An arginine on a short helix, with a lysine one turn away, gives this site a patch of positive charge amid loops and acidic side chains. The target is an acyl carrier protein from Devosia, and the binder is an antibody Fv with a heavy chain (HC) and a light chain (LC), each numbered sequentially. Every structure and verdict here comes from a model's prediction, and none from an experiment.

The target reads: MATPVLEAIKHIVGDTLGLGARSEKLTASTPLLGHVPELDSLAVVQLAMAIEREFDLTIPDEDFGGELFETVGSLVAYVEARTGAALSVTA

The starting design, our first running best, reads: VH: EVQLVQSGAEVKKPGESLRISCKGSGYTSTFEFIEWVRQMPGKGLEWMGDILIEDSVITYSPSFQGHVTISADKSISTAYLQWSSLKASDTAMYYCARFFQVNGIIFEYWGQGTLVTVSS VL: DIVMTQTPLSLPVTPGEPASISCKSSQSLPPNLFGNYDLTWYLQKPGQSPQLLIYWASNRASGVPDRFSGSGSGTDFTLKISRVEAEDVGVYYCQNEHYSTLTFGQGTKLEIK

Backbone model:
Amino acid sequence: MATPVLEAIKHIVGDTLGLGARSEKLTASTPLLGHVPELDSLAVVQLAMAIEREFDLTIPDEDFGGELFETVGSLVAYVEARTGAALSVTA
Amino acid sequence: EVQLVQSGAEVKKPGESLRISCKGSGYTSTFEFIEWVRQMPGKGLEWMGDILIEDSVITYSPSFQGHVTISADKSISTAYLQWSSLKASDTAMYYCARFFQVNGIIFEYWGQGTLVTVSS
Amino acid sequence: DIVMTQTPLSLPVTPGEPASISCKSSQSLPPNLFGNYDLTWYLQKPGQSPQLLIYWASNRASGVPDRFSGSGSGTDFTLKISRVEAEDVGVYYCQNEHYSTLTFGQGTKLEIK
Repeated sequence: MATPVLEAIKHIVGDTLGLGARSEKLTASTPLLGHVPELDSLAVVQLAMAIEREFDLTIPDEDFGGELFETVGSLVAYVEARTGAALSVTA
Repeated sequence: EVQLVQSGAEVKKPGESLRISCKGSGYTSTFEFIEWVRQMPGKGLEWMGDILIEDSVITYSPSFQGHVTISADKSISTAYLQWSSLKASDTAMYYCARFFQVNGIIFEYWGQGTLVTVSS
Repeated sequence: DIVMTQTPLSLPVTPGEPASISCKSSQSLPPNLFGNYDLTWYLQKPGQSPQLLIYWASNRASGVPDRFSGSGSGTDFTLKISRVEAEDVGVYYCQNEHYSTLTFGQGTKLEIK
């Protein structure tokens, strides 16, 4: 079952890359960095900013060079850990 | 140069199976979307469905769900449209189109079309 | 399902005069995160495959002359040709993208009268 975070990440990626309705075909396994010419350094920054805005997060600079952008699922896992941890703390 | 080359015209009888193809060249991306579009004689364009070749994720138009099969072979950048049992009403021109985006600019290339004639 | 309704269905035009084609969707099309509407215009010239004219309601595709323009929002979208030329004859289609599906309008046949 698709999670709310997965669906939000798919829409953010799709809007950043101009995919339109085709964003619905993205899955957690969809490759990103190194596999998509459209995901240049500007697009990476725009994607990160959109994620920070949507989920009220701050992504530290050191995380940009790691595994974060390998797949759609990498983004989802990152956000879920941060929102899941945040929700646990506040509950 | 980006090209989409479709398989040749087909003349078939009702009840026969058929697979037509759409081969792309000149550009590759994780985000290779192939759209299939039907145009019945003298009629407008009808979207049939599409596929993300990288992951073989398929969406069918509700009007075509269960009537055709869309598939792909990523290793040769080819999408397929397939019927298990053709009907005379499947007589039409079938186009494939490839959507992709480079540096914020949308490109869409269309194949030359495959004419399928189904008659008894 | 969204229905796309084009008017007129037939459009005879004198060369050099403007043309306007309307495309209305049965549901309001929301803009994406960047404010763009997923509404596309195609031209199919006689005997040819369709070609992309306008994407995101108002962006001209590569190689499309600036006499073509698109506009609109919500349910109402318009394609305009400022001065029709003989090479512009053919059938114009609008297409929306909604969720995971795409839907064409029924087409507008532009002819030189």

We begin with aspartate in place of HC Phe99, which rests on target Leu19 and Arg22, and serine in place of LC Leu33, which touches target Ile12 and Asp15. Where does this variant land relative to the running best? Below it, by prediction. The model cannot place it confidently, so there are no new contacts to read. Stripping away two hydrophobic side chains may be the cause.

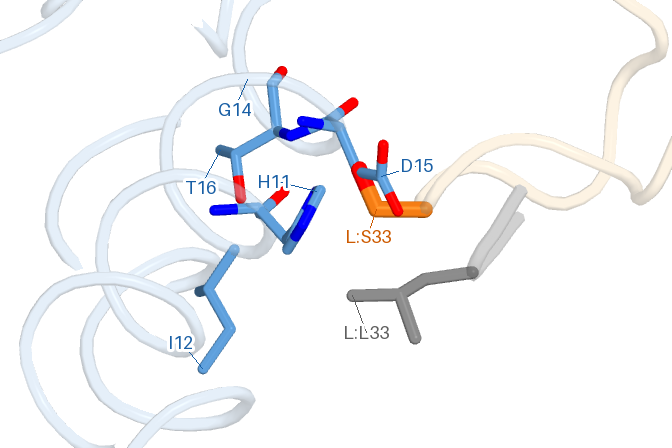
Serine in place of LC Leu33, laid onto the earlier pose near target Ile12 and Asp15, with the old side chain gray, the new one orange and the target blue. Throughout, dashed lines are the polar contacts of just the one model drawn; the text counts only contacts that most of the models share.

Now put leucine in place of HC Phe31, whose ring lies against target Leu17, Leu19, Leu26, Leu32 and Val36. How does the variant bind compared with the running best? Far more tightly, the model predicts, and it becomes the running best. Leucine keeps only Val36, while HC Thr30 settles against target His35. The contacts do not explain so large a gain, though the ring may have crowded this hydrophobic patch.

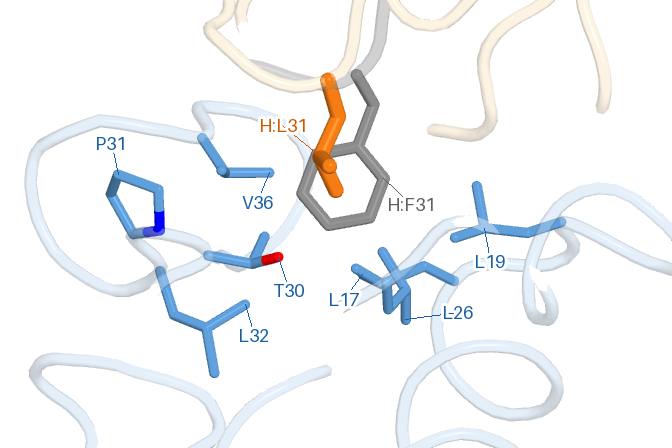
Leucine in place of HC Phe31, among target Leu17, Leu19, Leu26 and Val36.

Next comes alanine in place of HC Thr30, which touches target His35 and bonds to it backbone to backbone, with leucine in place of LC Asn32, which touches target Asp15. How is the computed favourability of binding affected? It goes down. Alanine preserves the backbone bond, but the new leucine finds no lasting partner, and LC Leu33 loses its hydrogen bond to Asp15. The trouble may lie in offering a hydrophobic group to an acid.

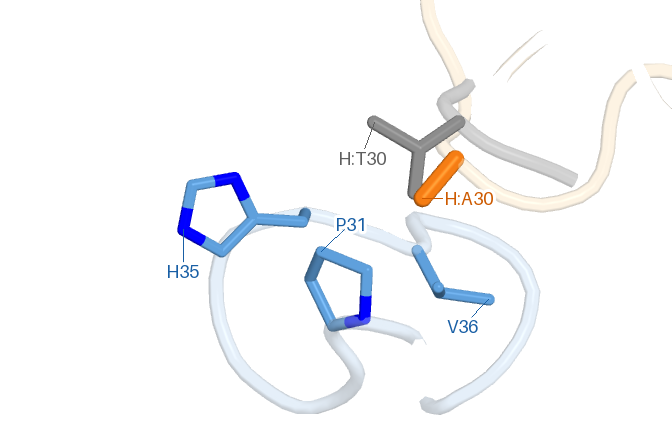
Alanine in place of HC Thr30, beside target Pro31, His35 and Val36.

Take arginine in place of HC Leu31, which touches target Val36, and proline in place of HC Arg98, which grazes target Glu38. What is the predicted consequence? Decline, and a steep one. No reliable arrangement of the complex emerges. A charge would sit poorly in the hydrophobic patch, and proline could distort the base of the third HC loop; either might suffice.

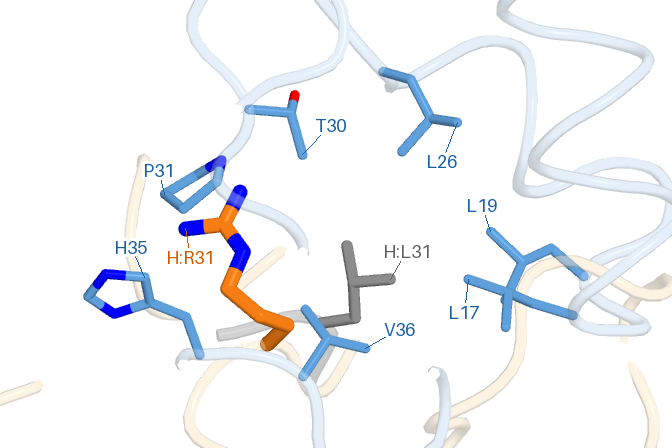
Arginine in place of HC Leu31, laid onto the earlier pose near target Leu17, Leu19, Leu26 and Val36.

HC Glu35 forms a salt bridge with target Arg22. What would valine in place of that glutamate do to target engagement? The prediction is much weaker engagement. Valine hardly reaches the arginine and cannot balance its charge. With no other replacement in this round, the lost salt bridge is the natural explanation.

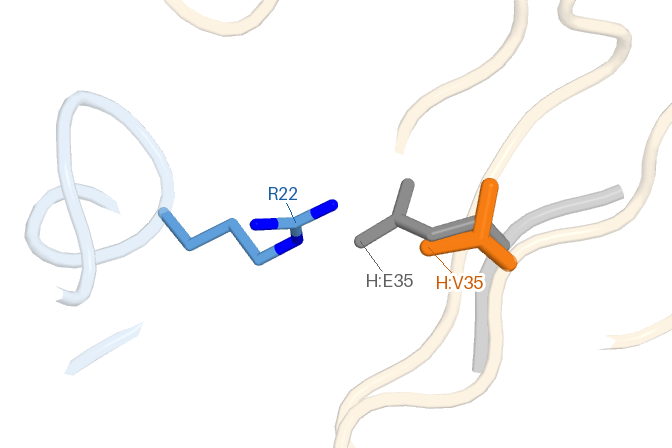
Valine in place of HC Glu35, facing target Arg22.

Try glutamate in place of HC Asp55, which only brushes target Thr30, and methionine in place of LC Asp38, which only brushes target Gly20. Where does this pair land? Above the running best in the prediction, so both are carried forward. Glutamate hydrogen bonds to target Thr27, Ser29 and Thr30, and methionine lies against Gly20, although LC Glu97 gives up a salt bridge to target Arg22. Longer side chains seem to close gaps, but we cannot divide the credit.

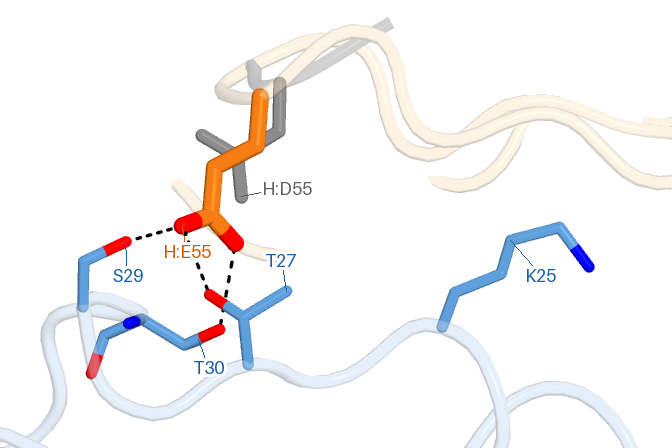
Glutamate in place of HC Asp55, near target Thr27, Ser29 and Thr30.

Now put tyrosine in place of HC Glu55, with those hydrogen bonds, and alanine in place of HC Ser29, which hydrogen bonds to target Glu38. How does this variant bind? Much more weakly than the running best, the model predicts. Tyrosine merely leans on target Pro31, alanine scarcely meets Glu38, and HC Thr30 loses its backbone bond to target His35. Losing polar anchors on both loops probably accounts for it.

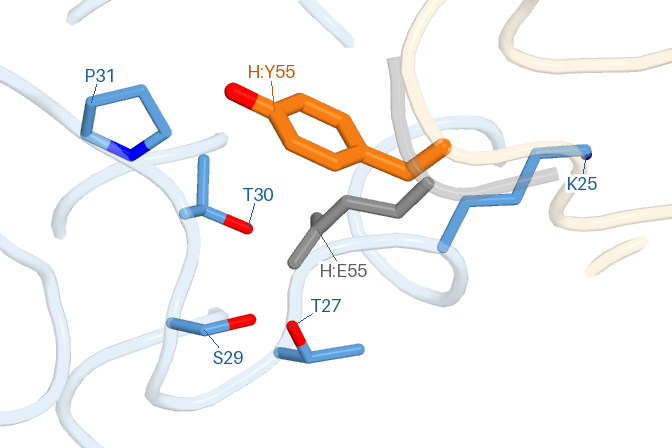
Tyrosine in place of HC Glu55, near target Thr27, Ser29, Thr30 and Pro31.

Consider isoleucine in place of HC Leu52, which lies along target Lys25, and leucine in place of HC Phe100, which skims target Glu38. What happens to the computed favourability of binding? It falls sharply. Isoleucine still meets Lys25 and leucine rests on Glu38, while HC Thr30 trades a hydrogen bond from target His35 to Pro31 and LC Met38 leaves target Gly20. These shifts hardly explain the size of the fall; the new shapes may disturb the antibody's own loops.

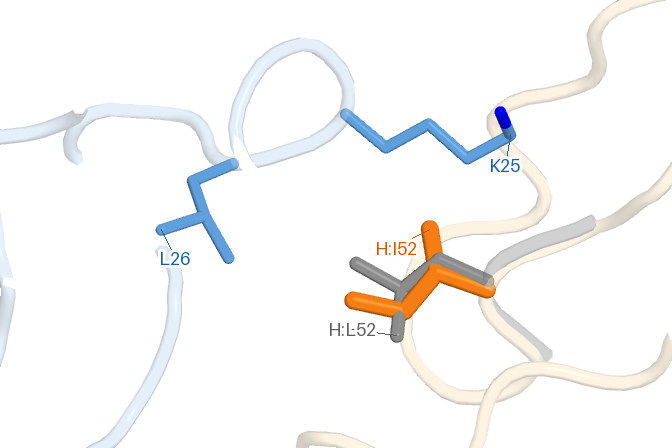
Isoleucine in place of HC Leu52, beside target Lys25 and Leu26.

Next is glycine in place of LC Leu33, which touches target Ile12 and Asp15 and bonds to the latter through its backbone, with phenylalanine in place of LC Trp56, which grazes target Gly18. What is the predicted consequence? None, or nearly so, and the running best stays. Glycine keeps the backbone bond, and phenylalanine remains marginal. The leucine side chain appears dispensable, which points suspicion in the first round toward HC Asp99, without proving it.

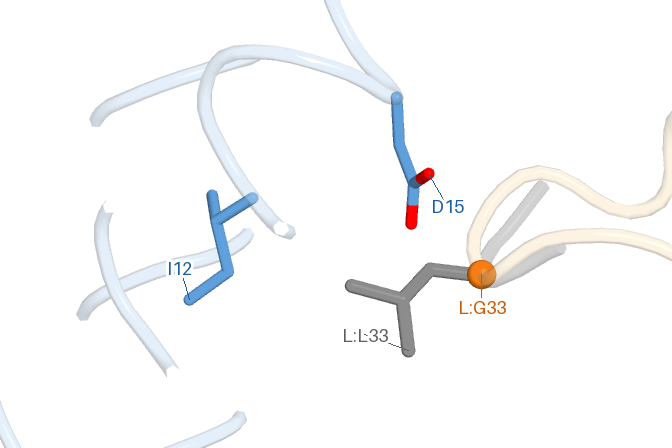
Glycine in place of LC Leu33, beside target Ile12 and Asp15.

We return to alanine in place of HC Thr30, which touches target Pro31 and His35 and bonds to the latter's backbone. Its companion is lysine in place of LC His98, which has no lasting target contact. What should we expect for engagement? Probably stronger engagement, and this becomes the running best. Alanine retains the packing and the backbone-to-backbone bond, while lysine just reaches target His11, Gly20 and Ala21. The threonine hydroxyl seems unnecessary, but the contacts give no clear source for the gain.

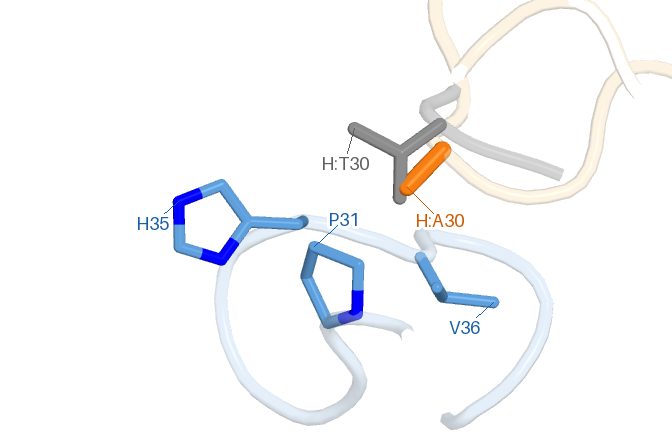
Alanine in place of HC Thr30, with target Pro31, His35 and Val36.

Suppose we put methionine in place of HC Phe99, which covers target Gly18, Leu19 and Arg22, and tyrosine in place of LC Phe34, which touches target Asp15, Thr16 and Gln46. Where does the variant land? About on par with the running best, by prediction, and neither is kept. Methionine makes only glancing contact, while tyrosine adds hydrogen bonds to Thr16 and the Gln46 backbone. The effects may cancel, or both may be small.

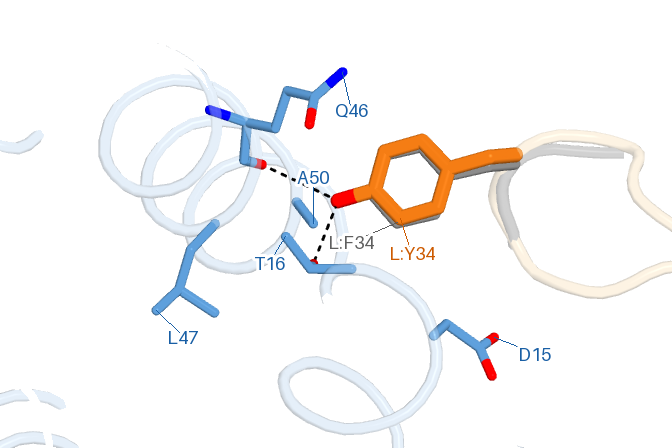
Tyrosine in place of LC Phe34, near target Asp15, Thr16 and Gln46.

Now take proline in place of HC Phe33, which spans target Leu19, Arg22 and Lys25, and tyrosine in place of HC Gln101, which touches target Leu17 and bonds to the Thr16 backbone. How does this one bind? Far more weakly than the running best, says the prediction, and the model settles on no trustworthy complex. Proline removes a broad ring and constrains the backbone, and tyrosine may not fit where glutamine did, so blame stays unassigned.

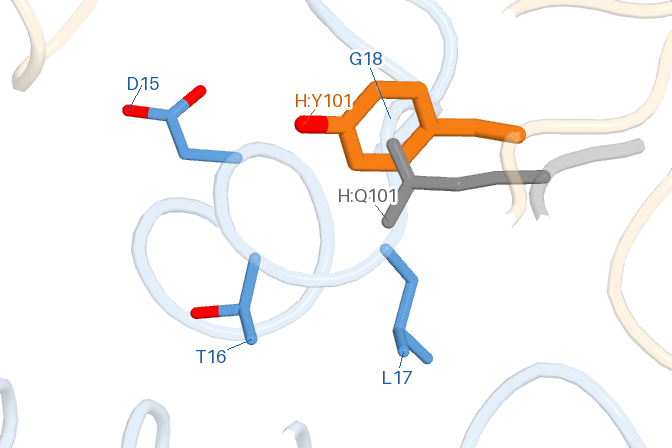
Tyrosine in place of HC Gln101, near target Thr16, Leu17 and Gly18.

HC Glu54 rests on target Pro31, and LC Glu97, in the running best, again forms a salt bridge with target Arg22. With lysine in place of the first and serine in place of the second, how is the computed favourability affected? It is essentially unchanged. Lysine finds no regular partner, and serine loses the salt bridge but keeps a backbone bond to target Ala21. This bridge looks less important than HC Glu35's, though new hydrogen bonds to target Glu38 and Asp40 may compensate.

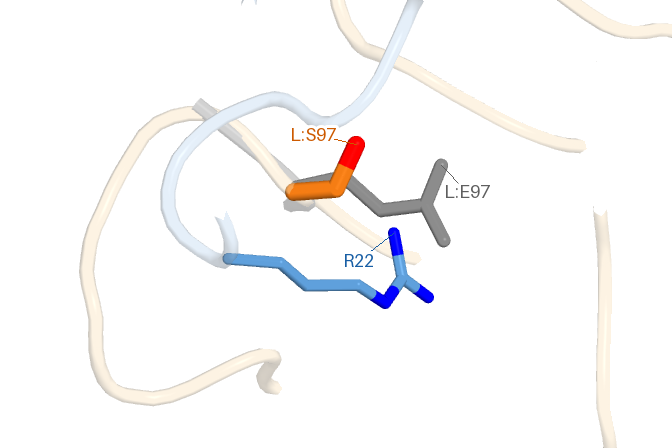
Serine in place of LC Glu97, facing target Arg22.

Try phenylalanine in place of HC Ser29, hydrogen bonded to target Glu38, and glutamine in place of HC Thr59, hydrogen bonded to target Lys25. Which word describes the predicted consequence? Decline. Glutamine bonds to both target Glu24 and Lys25, and phenylalanine lies on target Pro37 and Glu38. But HC Tyr27 lets go of Glu38 and HC Ala30 loses its backbone bond to target His35, suggesting that the ring displaces this loop.

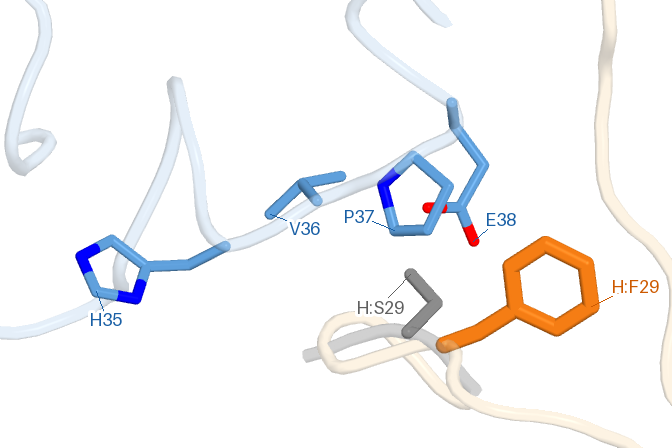
Phenylalanine in place of HC Ser29, beside target His35, Pro37 and Glu38.

What about tyrosine in place of HC Leu52, which lies along target Lys25? The model expects little change in engagement, and the running best stands. Tyrosine lies along the same lysine, whose hydrocarbon stem seems to accept either partner. Size alone is therefore an unlikely reason for the fall with isoleucine, which could reflect its branching near the backbone or its companion replacement.

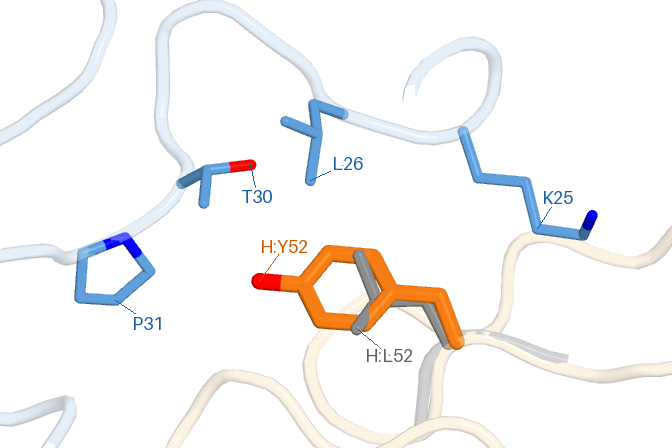
Tyrosine in place of HC Leu52, beside target Lys25 and Leu26.

Take again tyrosine in place of LC Phe34, against target Asp15, Thr16 and Gln46, now with valine in place of LC Lys98, which grazes target His11, Gly20 and Ala21. Where does the pair land? Roughly level with the running best in the prediction, which leaves that design in place. Tyrosine makes the same hydrogen bonds as before, and valine just brushes Ala21. Those bonds may merely repay the cost of taking the hydroxyl out of water.

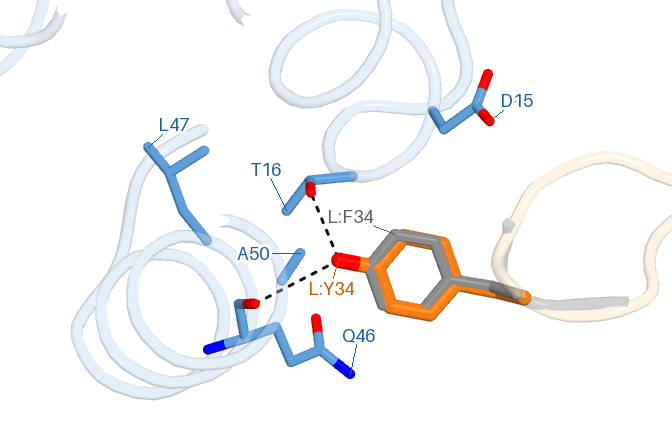
Tyrosine in place of LC Phe34, with target Asp15, Thr16 and Gln46.

Now put proline in place of HC Ala30, which touches target Pro31 and shares a backbone bond with target His35, and methionine in place of LC Leu102, which touches target Arg22. How does it bind? More weakly than the running best, as modelled. Proline adds contact with target Val36 and methionine with target Ala21, but the backbone bond disappears. Proline has no amide hydrogen to donate, which plausibly explains the loss.

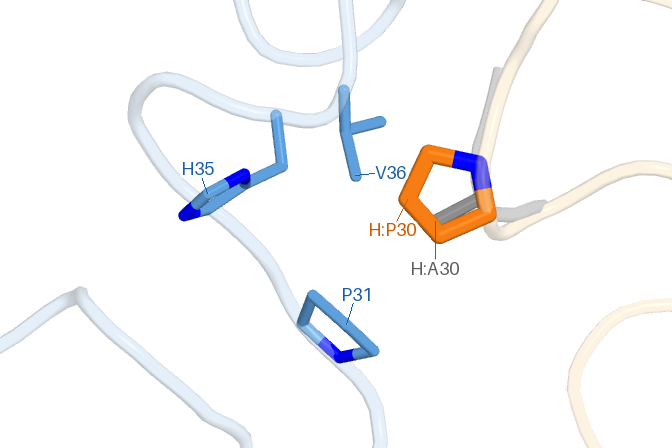
Proline in place of HC Ala30, beside target Pro31, His35 and Val36.

Consider alanine in place of HC Ser29, bonded to target Glu38, with phenylalanine in place of HC Ile58, which skims target Lys25. What happens to the computed favourability of binding? It goes down. Phenylalanine stays marginal, alanine loses the hydrogen bond, and HC Tyr27 comes away from target Pro37 and Glu38. Every variant lacking this serine has fared worse, suggesting that it steadies the loop, although it was never replaced alone.

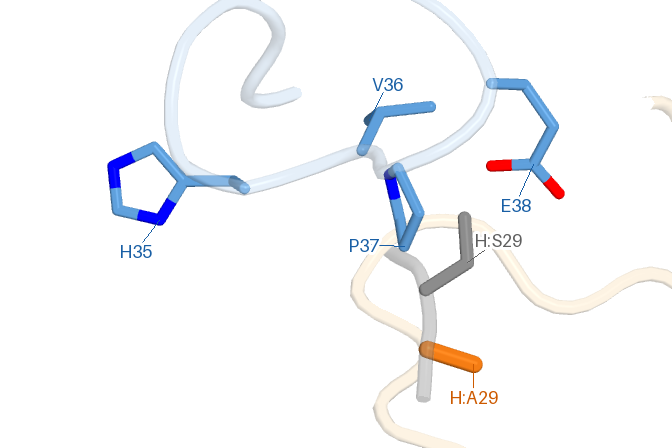
Alanine in place of HC Ser29, near target His35, Pro37 and Glu38.

The overall best, then, carries HC Ala30, Leu31 and Glu55 with LC Met38 and Lys98. It is predicted to bind far better than the starting design, with a confidently modelled interface.

Its sequence reads: VH: EVQLVQSGAEVKKPGESLRISCKGSGYTSALEFIEWVRQMPGKGLEWMGDILIEESVITYSPSFQGHVTISADKSISTAYLQWSSLKASDTAMYYCARFFQVNGIIFEYWGQGTLVTVSS VL: DIVMTQTPLSLPVTPGEPASISCKSSQSLPPNLFGNYMLTWYLQKPGQSPQLLIYWASNRASGVPDRFSGSGSGTDFTLKISRVEAEDVGVYYCQNEKYSTLTFGQGTKLEIK

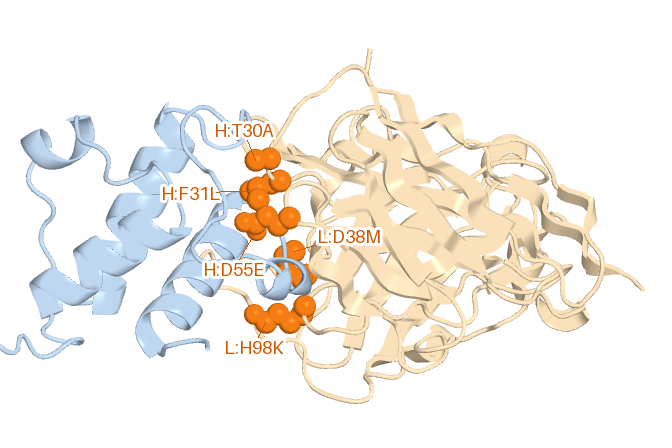
The whole final complex, with the target pale blue, the binder pale orange and the side chains that differ from the start as orange spheres.

So what does this target want? The predictions most clearly favour an acid at HC 35 to pair with target Arg22, and leucine over phenylalanine at HC 31, beside target Val36. From paired replacements, they also favour serine at HC 29 for target Glu38, a small residue at HC 30 able to bond to the target His35 backbone, glutamate at HC 55 for the hydroxyls of target Thr27, Ser29 and Thr30, and methionine at LC 38 over target Gly20. HC Phe33 and Phe99 cover target Leu19 and Arg22, while HC Asp50, never varied, pairs with target Lys25.

The modelled LC edge is more forgiving, accepting alternatives at positions 33, 34, 97 and 98. The predictions argue against losing the acid at HC 35 and, less decisively, against charge at HC 31 or 99, proline at HC 30, 33 or 98, and rings at HC 29 or 55. They favour a side chain whose size and chemistry suit its spot over one that simply touches more of the target.